Mutating a nanobody against a DUF721 domain-containing protein

Target, a DUF721 domain-containing protein from a Poribacteria bacterium: MMQYKNTKKNLTEFQSAVVEVYRQQLAKYLPGVDILDAFATDGIIQVRLNDAAMRDFATGKRVVRLAIKVEDQFNVTLLPHVIPHEN

Starting nanobody (VHH): QVQLVESGGGLAQAGGSLRLSCAASGRTSDIHASAWFRQPPGKEREFVAAGIFSEGSTYYADSVKGRFTISRDNAKNTVYLQMNSLKPEDTAVYYCAAFVRSSSGSRNTIIYWGQGTQVTVSS

Modelled complex:
């Protein structure tokens, strides 16, 4: 099973497919950037990424550009973000 | 409004092939993408393949990559799923889906589903 599925919160079957596509794009273009969790609120798909997503400015830009590509392909709102660690 | 009708399901032997069809009618010009999902016995419906009409991009679940191919005949408003090298774990009800942009102009997608077609793969 895919890692992003460890927390199923408010994702429709369609939204789960979108998240899977985004995972495949990250694995292809940004190995090391992984999805920790995904959920949807009010039709907005939110994707929690590990901190490799913010390793440097260029990586952060590519994370966003890949998300925009998936947004346009599926006509959704897809927001990647890094969940802060308390430590 | 869009109506989808799947066909082509049935019984196959492991290693065999089937071709599923999904015929669309109604306001088919509004469809921007199509997909196949499947529901194995006792499991939730899962993604199989998607095709984006405007750019021809395709996506596949890891479990079917290299074995299944999604394609489209624009003239017939029909989407296909060519299923090769079938395995018993491919046994499921297969659903086609059409993705339509919401008339509200927001980034919302309306999804139309077909009724499903049974695929059974025996060893």
């Amino acid at each position: 099973m895919m890692q992003y599925k460890n927390t199923k919160k408010n994702l429709t079957e369609f939204q789960s497919a979108v998240v899977e596509v985004y995972r495949q794009q990250l694995a292809k273009y940004l190995p090391g950037v992984d999805i920790l969790d995904a959920f949807a609120t009010d039709g907005i798909i939110q994707v929690r990424l590990n901190d490799a997503a913010m390793r440097d400015f260029a990586t952060g830009k590519r994370v966003v550009r890949l998300a925009i590509k998936v947004e346009d392909q599926f006509n959704v709102t897809l927001l990647p973000h890094v969940i802060p660690h308390e430590n | 409004q869009v109506q989808l009708v799947e066909s082509g399901g049935g019984l196959a032997q492991a290693g065999g092939s089937l071709r599923l069809s999904c015929a669309a009618s109604g306001r088919t010009s509004d469809i921007h993408a199509s997909a196949w999902f499947r529901q194995p016995p006792g499991k939730e419906r899962e993604f199989v393949a998607a095709g984006i009409f405007s750019e021809g991009s395709t996506y596949y679940a890891d479990s079917v990559k290299g074995r299944f191919t999604i394609s489209r005949d624009n003239a017939k408003n029909t989407v296909y799923l060519q299923m090769n090298s079938l395995k018993p774990e491919d046994t499921a009800v297969y659903y086609c889906a059409a993705f339509v942009r919401s008339s509200s102009g927001s980034r919302n997608t309306i999804i139309y589903w077909g009724q499903g077609t049974q695929v059974t793969v025996s060893s």

The site comprised two helical stretches of the target, E13 to Q25 and K69 to F74, followed by loop residues N75 and V76 and strand residue T77. The nanobody's framework faced the first stretch, CDR2 lay against V21, Q73 and F74, and CDR3 reached F14 and the region from E71 to V76. Numbering is sequential along each chain and follows no antibody scheme.

All structures and changes in binding described here were computed, not measured. Each trial was compared with the parent sequence, meaning the best design up to that point. Mutations always refer to the nanobody.

Trial 1 made I52→T in CDR2 and ranked worse. I52 had packed against target Q73 and F74, and the variant could not be placed reliably on the target. Threonine is smaller and more polar, so it probably covered the phenyl ring less well.

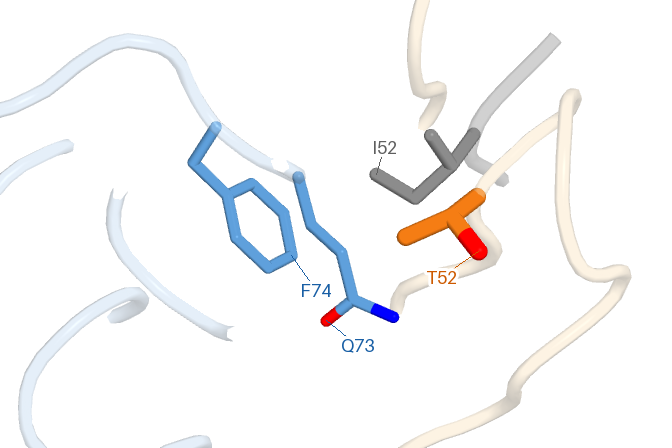
I52→T beside target Q73 and F74, with the old side chain gray, the new one orange and target residues blue. Only one of the repeated predictions is pictured each time, with dashes for its possible hydrogen bonds; some don't hold up in repeat predictions, and the text doesn't count them.

Trial 2 combined A50→W and Y59→I in CDR2 with I111→Y in CDR3. Predicted binding was greatly reduced, and no dependable complex emerged. A50 had rested on target F74, I111 on F14, and Y59 on V21, Q73 and F74, with a hydrogen bond to Q73. Crowding by the new rings or loss of the tyrosine could each have been responsible.

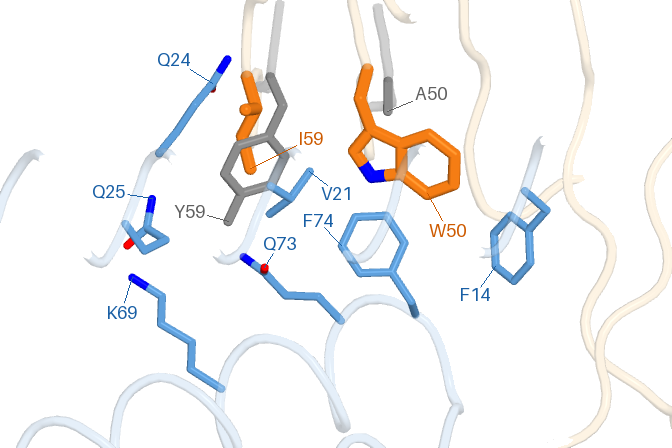
Y59→I and A50→W with target V21, Q73, F74 and their neighbors.

In trial 3, S104→G in CDR3 was predicted to be neutral. Neither residue made a lasting contact with the target, and the parent sequence was retained.

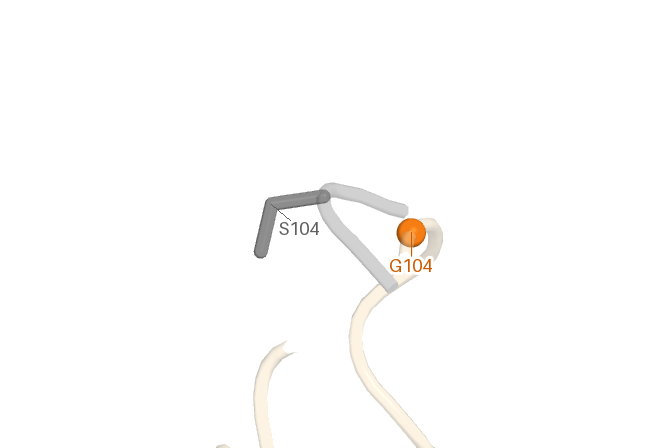
S104→G, with the old binder laid onto the new pose and no target residue close enough to draw.

Trial 4, N108→D in CDR3, ranked better and became the parent sequence. Both residues hydrogen-bonded to target N75 through their backbone, and nanobody S106 now gained a backbone hydrogen bond to N75 too. The carboxylate formed no salt bridge with the target, so it may have helped indirectly, by settling the loop.

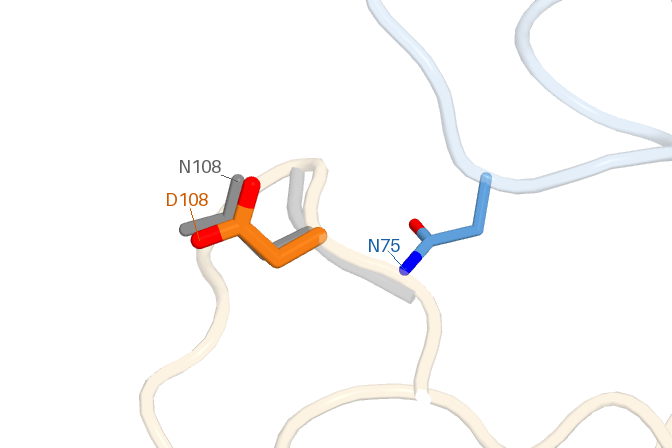
N108→D beside target N75.

R107→L in CDR3, trial 5, was predicted to be strongly deleterious. The arginine had formed a salt bridge with target D72, hydrogen-bonded to the backbone of E71, and packed on E71, N75 and V76. Leucine can supply neither polar interaction at this acidic helix end, which probably explains why its binding mode was left uncertain.

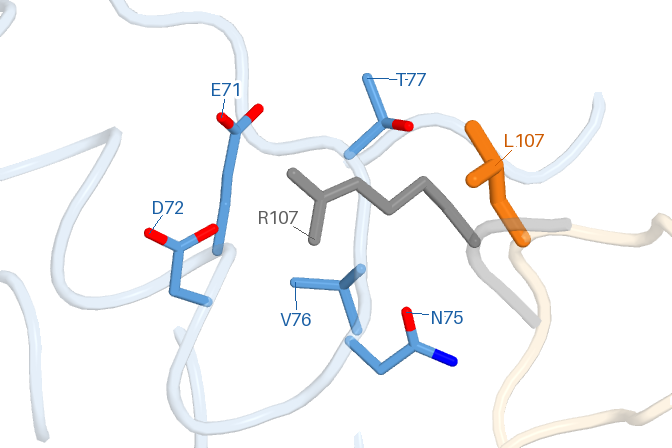
R107→L with target E71, D72, N75, V76 and T77.

Trial 6 introduced R101→D, S102→L and R107→K, all in CDR3, and ranked far worse, without a trustworthy pose. R101 had hydrogen-bonded to the backbone of target D72 and packed on N75, while S102 had no stable contact. Aspartate may have been repelled by D72, and lysine keeps arginine's charge without its broad hydrogen-bonding group. The individual effects could not be separated.

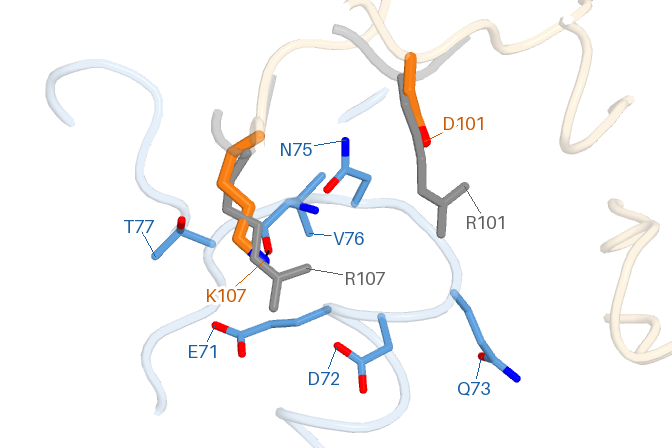
R107→K and R101→D with the target segment from E71 to T77.

With F99→L in CDR3, trial 7, predicted binding was greatly improved. Leucine packed on target F14 and F74, as phenylalanine had. Elsewhere, nanobody F47 gained packing on V21, R107 on D72, and D108 added a backbone-to-backbone hydrogen bond with N75. The change in shape may have let the surrounding interface seat more closely. L99 was carried forward.

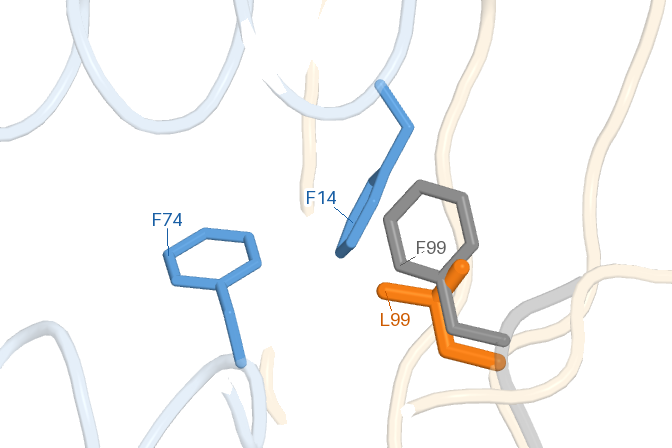
F99→L with target F14 and F74.

Trial 8 joined H32→N in CDR1 with L99→G and the reversion D108→N, and ranked far worse. N32 hydrogen-bonded to the backbone of target Q73, which histidine had only grazed. However, G99 no longer reached F14 or F74, N108 lost hold of N75, and the F47–V21 and R107–D72 packing disappeared. Stripping the side chain from a hydrophobic contact was a plausible cause, though the reversion could also have contributed.

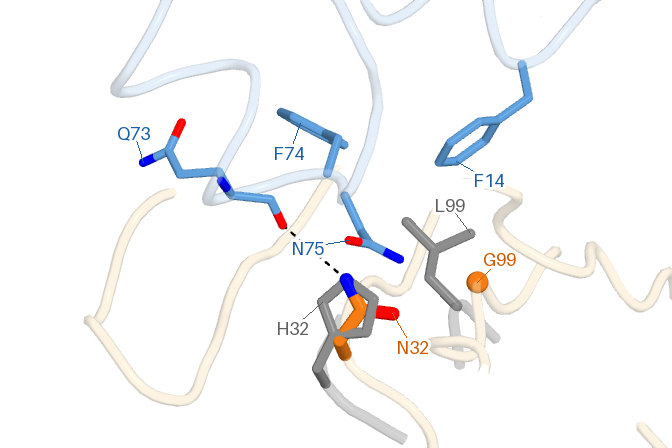
H32→N and L99→G with target F14, Q73, F74 and N75.

In trial 9, I52→G, R101→H and T109→A together reduced predicted binding. G52 gave up target Q73 and F74, although nanobody F53 moved onto both. H101 lacked the arginine's hydrogen bond to D72 and only brushed N75. In CDR3, A109 still packed on F14 but exchanged threonine's hydrogen bond to the F74 backbone for contacts with N75, while D108 lost its bonds to N75. The replacement contacts apparently did not make up for the losses.

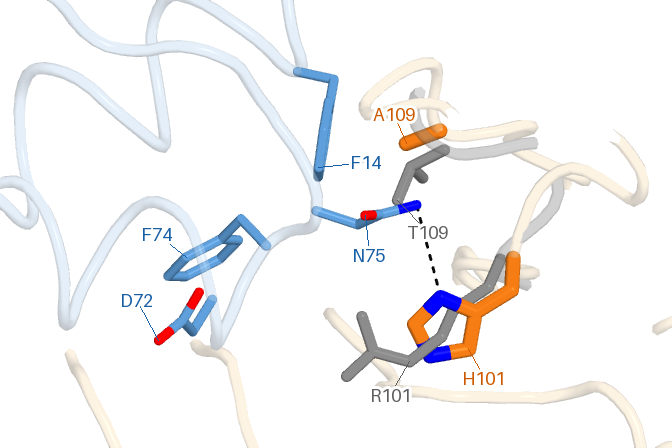
T109→A and R101→H with target F14, D72, F74 and N75.

Trial 10 tested Y59→N alone, which was predicted to be strongly deleterious. The tyrosine had spanned target V21, Q25, Q73 and F74 while hydrogen-bonding to Q73, and the variant had no convincing pose. Asparagine can form hydrogen bonds but was probably too short to bridge the two helices.

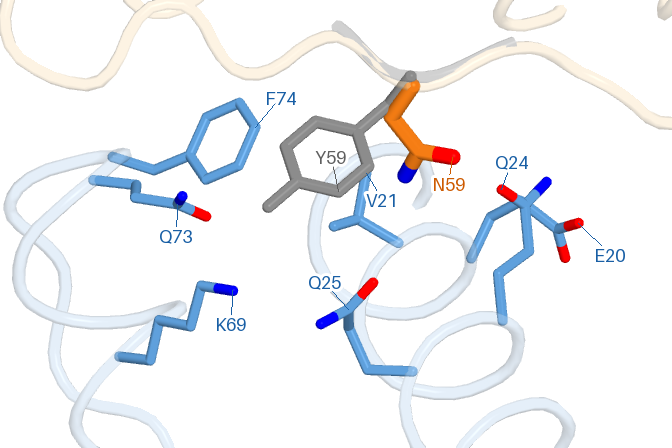
Y59→N near target V21, Q25, Q73 and F74, with the variant laid onto the earlier design's pose.

Trial 11 brought together E55→P and S57→D in CDR2 with D108→E. Predicted binding was essentially unchanged. Proline lost the glutamate's hydrogen bond to target Q73, whereas D57, replacing a serine in marginal contact, bonded to Q73 and formed a salt bridge with K69. E108 preserved the backbone bonds to N75. Gain and loss may have cancelled, and the parent sequence stayed.

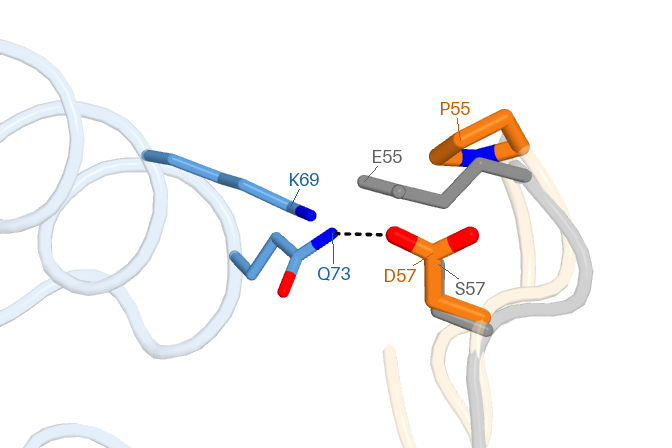
S57→D and E55→P with target K69 and Q73.

The set of S57→L, L99→H and I111→T in trial 12 ranked far worse and yielded no reliable complex. S57 had scarcely met target Q73, but L99 had packed on F14 and F74, and I111 on F14. Placing two more polar residues against this aromatic patch was a likely cost, though neither was tested alone.

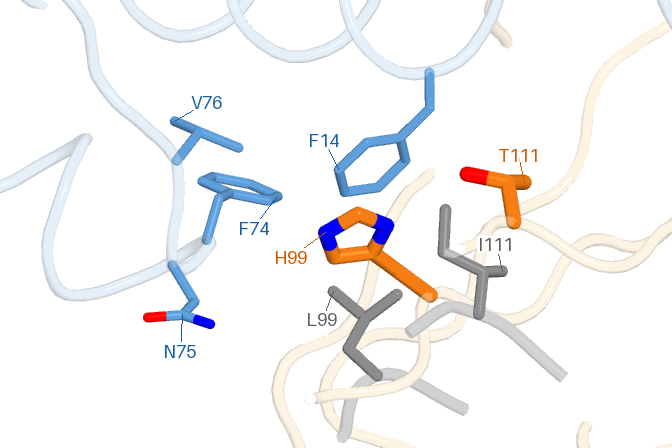
L99→H and I111→T with target F14, F74, N75 and V76.

Trial 13 made E55→D, L99→W and S102→G, a combination predicted to be beneficial. D55 kept the hydrogen bond to target Q73 without the packing, and position 102 remained barely in contact with N75. W99 packed on F14 and F74 and added a hydrogen bond to the Q73 backbone, as an indole NH can. Nanobody H32 gained contacts with D72 and Q73, while R101, R107 and D108 each lost one. Tryptophan may have suited this mix of rings and backbone, but its share of the gain was not isolated. All three mutations entered the parent sequence.

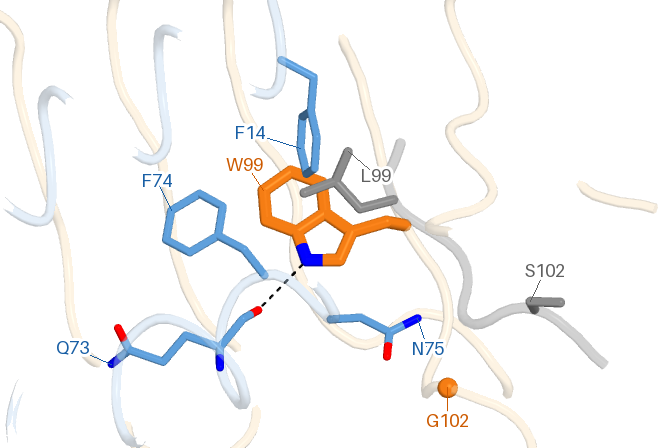
L99→W and S102→G with target F14, Q73, F74 and N75.

For Y59→H, T109→S and I111→H in trial 14, predicted binding was sharply reduced. H59 retained only target V21, losing Q25, Q73 and F74. S109 kept its hydrogen bonds to the F74 and N75 backbone but no longer packed on F14, which H111 still touched. Nanobody H32 and W99 also lost their bonds to the target backbone. New packing on E13, F14 and E20 suggested a shift toward the first helix at the expense of the second.

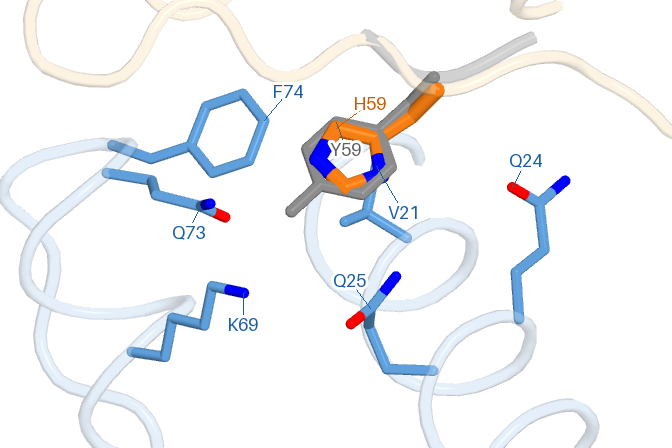
Y59→H with target V21, Q25, Q73, F74 and nearby residues.

Trial 15, Y59→L, ranked far worse, and its pose could not be established. Leucine is hydrophobic but lacks the ring and hydroxyl with which tyrosine had covered target V21, Q25 and F74 and bonded to Q73. Together with the asparagine result, this suggested that neither polarity nor hydrophobicity alone was enough.

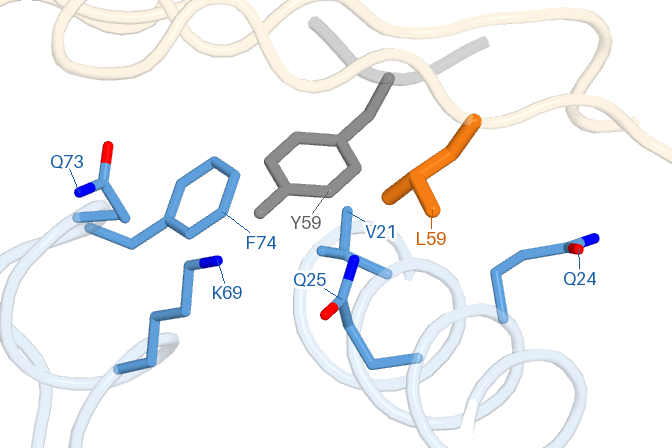
Y59→L with target V21, Q25, Q73, F74 and nearby residues.

In trial 16, I111→P was predicted to be deleterious. Isoleucine's packing on target F14 was lost, and nanobody H32 moved from D72 and Q73 to F74 and N75. Proline probably both uncovered F14 and constrained the base of CDR3.

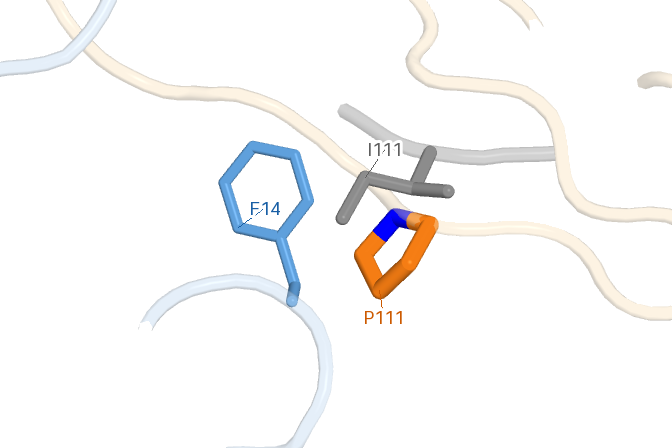
I111→P beside target F14.

The best design was that of trial 13, carrying E55→D, F99→W, S102→G and N108→D relative to the start. It ranked far better than the starting nanobody, and its interface was predicted with confidence.

Final nanobody: QVQLVESGGGLAQAGGSLRLSCAASGRTSDIHASAWFRQPPGKEREFVAAGIFSDGSTYYADSVKGRFTISRDNAKNTVYLQMNSLKPEDTAVYYCAAWVRGSSGSRDTIIYWGQGTQVTVSS

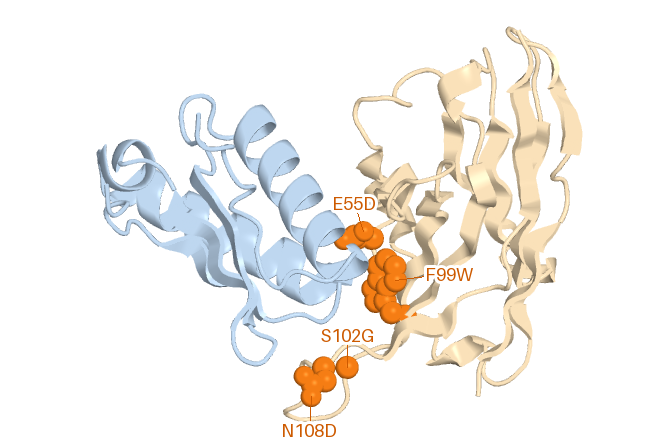
The whole final complex, with the target pale blue, the binder pale orange and side chains that differ from the start as orange spheres.

The predictions favor a binder that covers target F14 and F74 with hydrophobic side chains and hydrogen-bonds to the edge running from E71 to N75. Single mutations most clearly support nanobody Y59 bridging the helices, R107 pairing with target D72, I52 on F74 and I111 on F14. At position 99, leucine was strongly preferred to phenylalanine, and tryptophan featured in the best combination, so fit appears to matter more than size. Aspartate is favored over asparagine at 108. Framework F37, R45 and F47 lay along the first helix but were never varied.

The predictions argue against shortening Y59 or I52, replacing R107 with leucine, or putting proline at 111. Glycine and histidine at 99 also look unfavorable, although they appeared only alongside other mutations. Positions 55, 57, 102 and 104 seem to leave more room for change.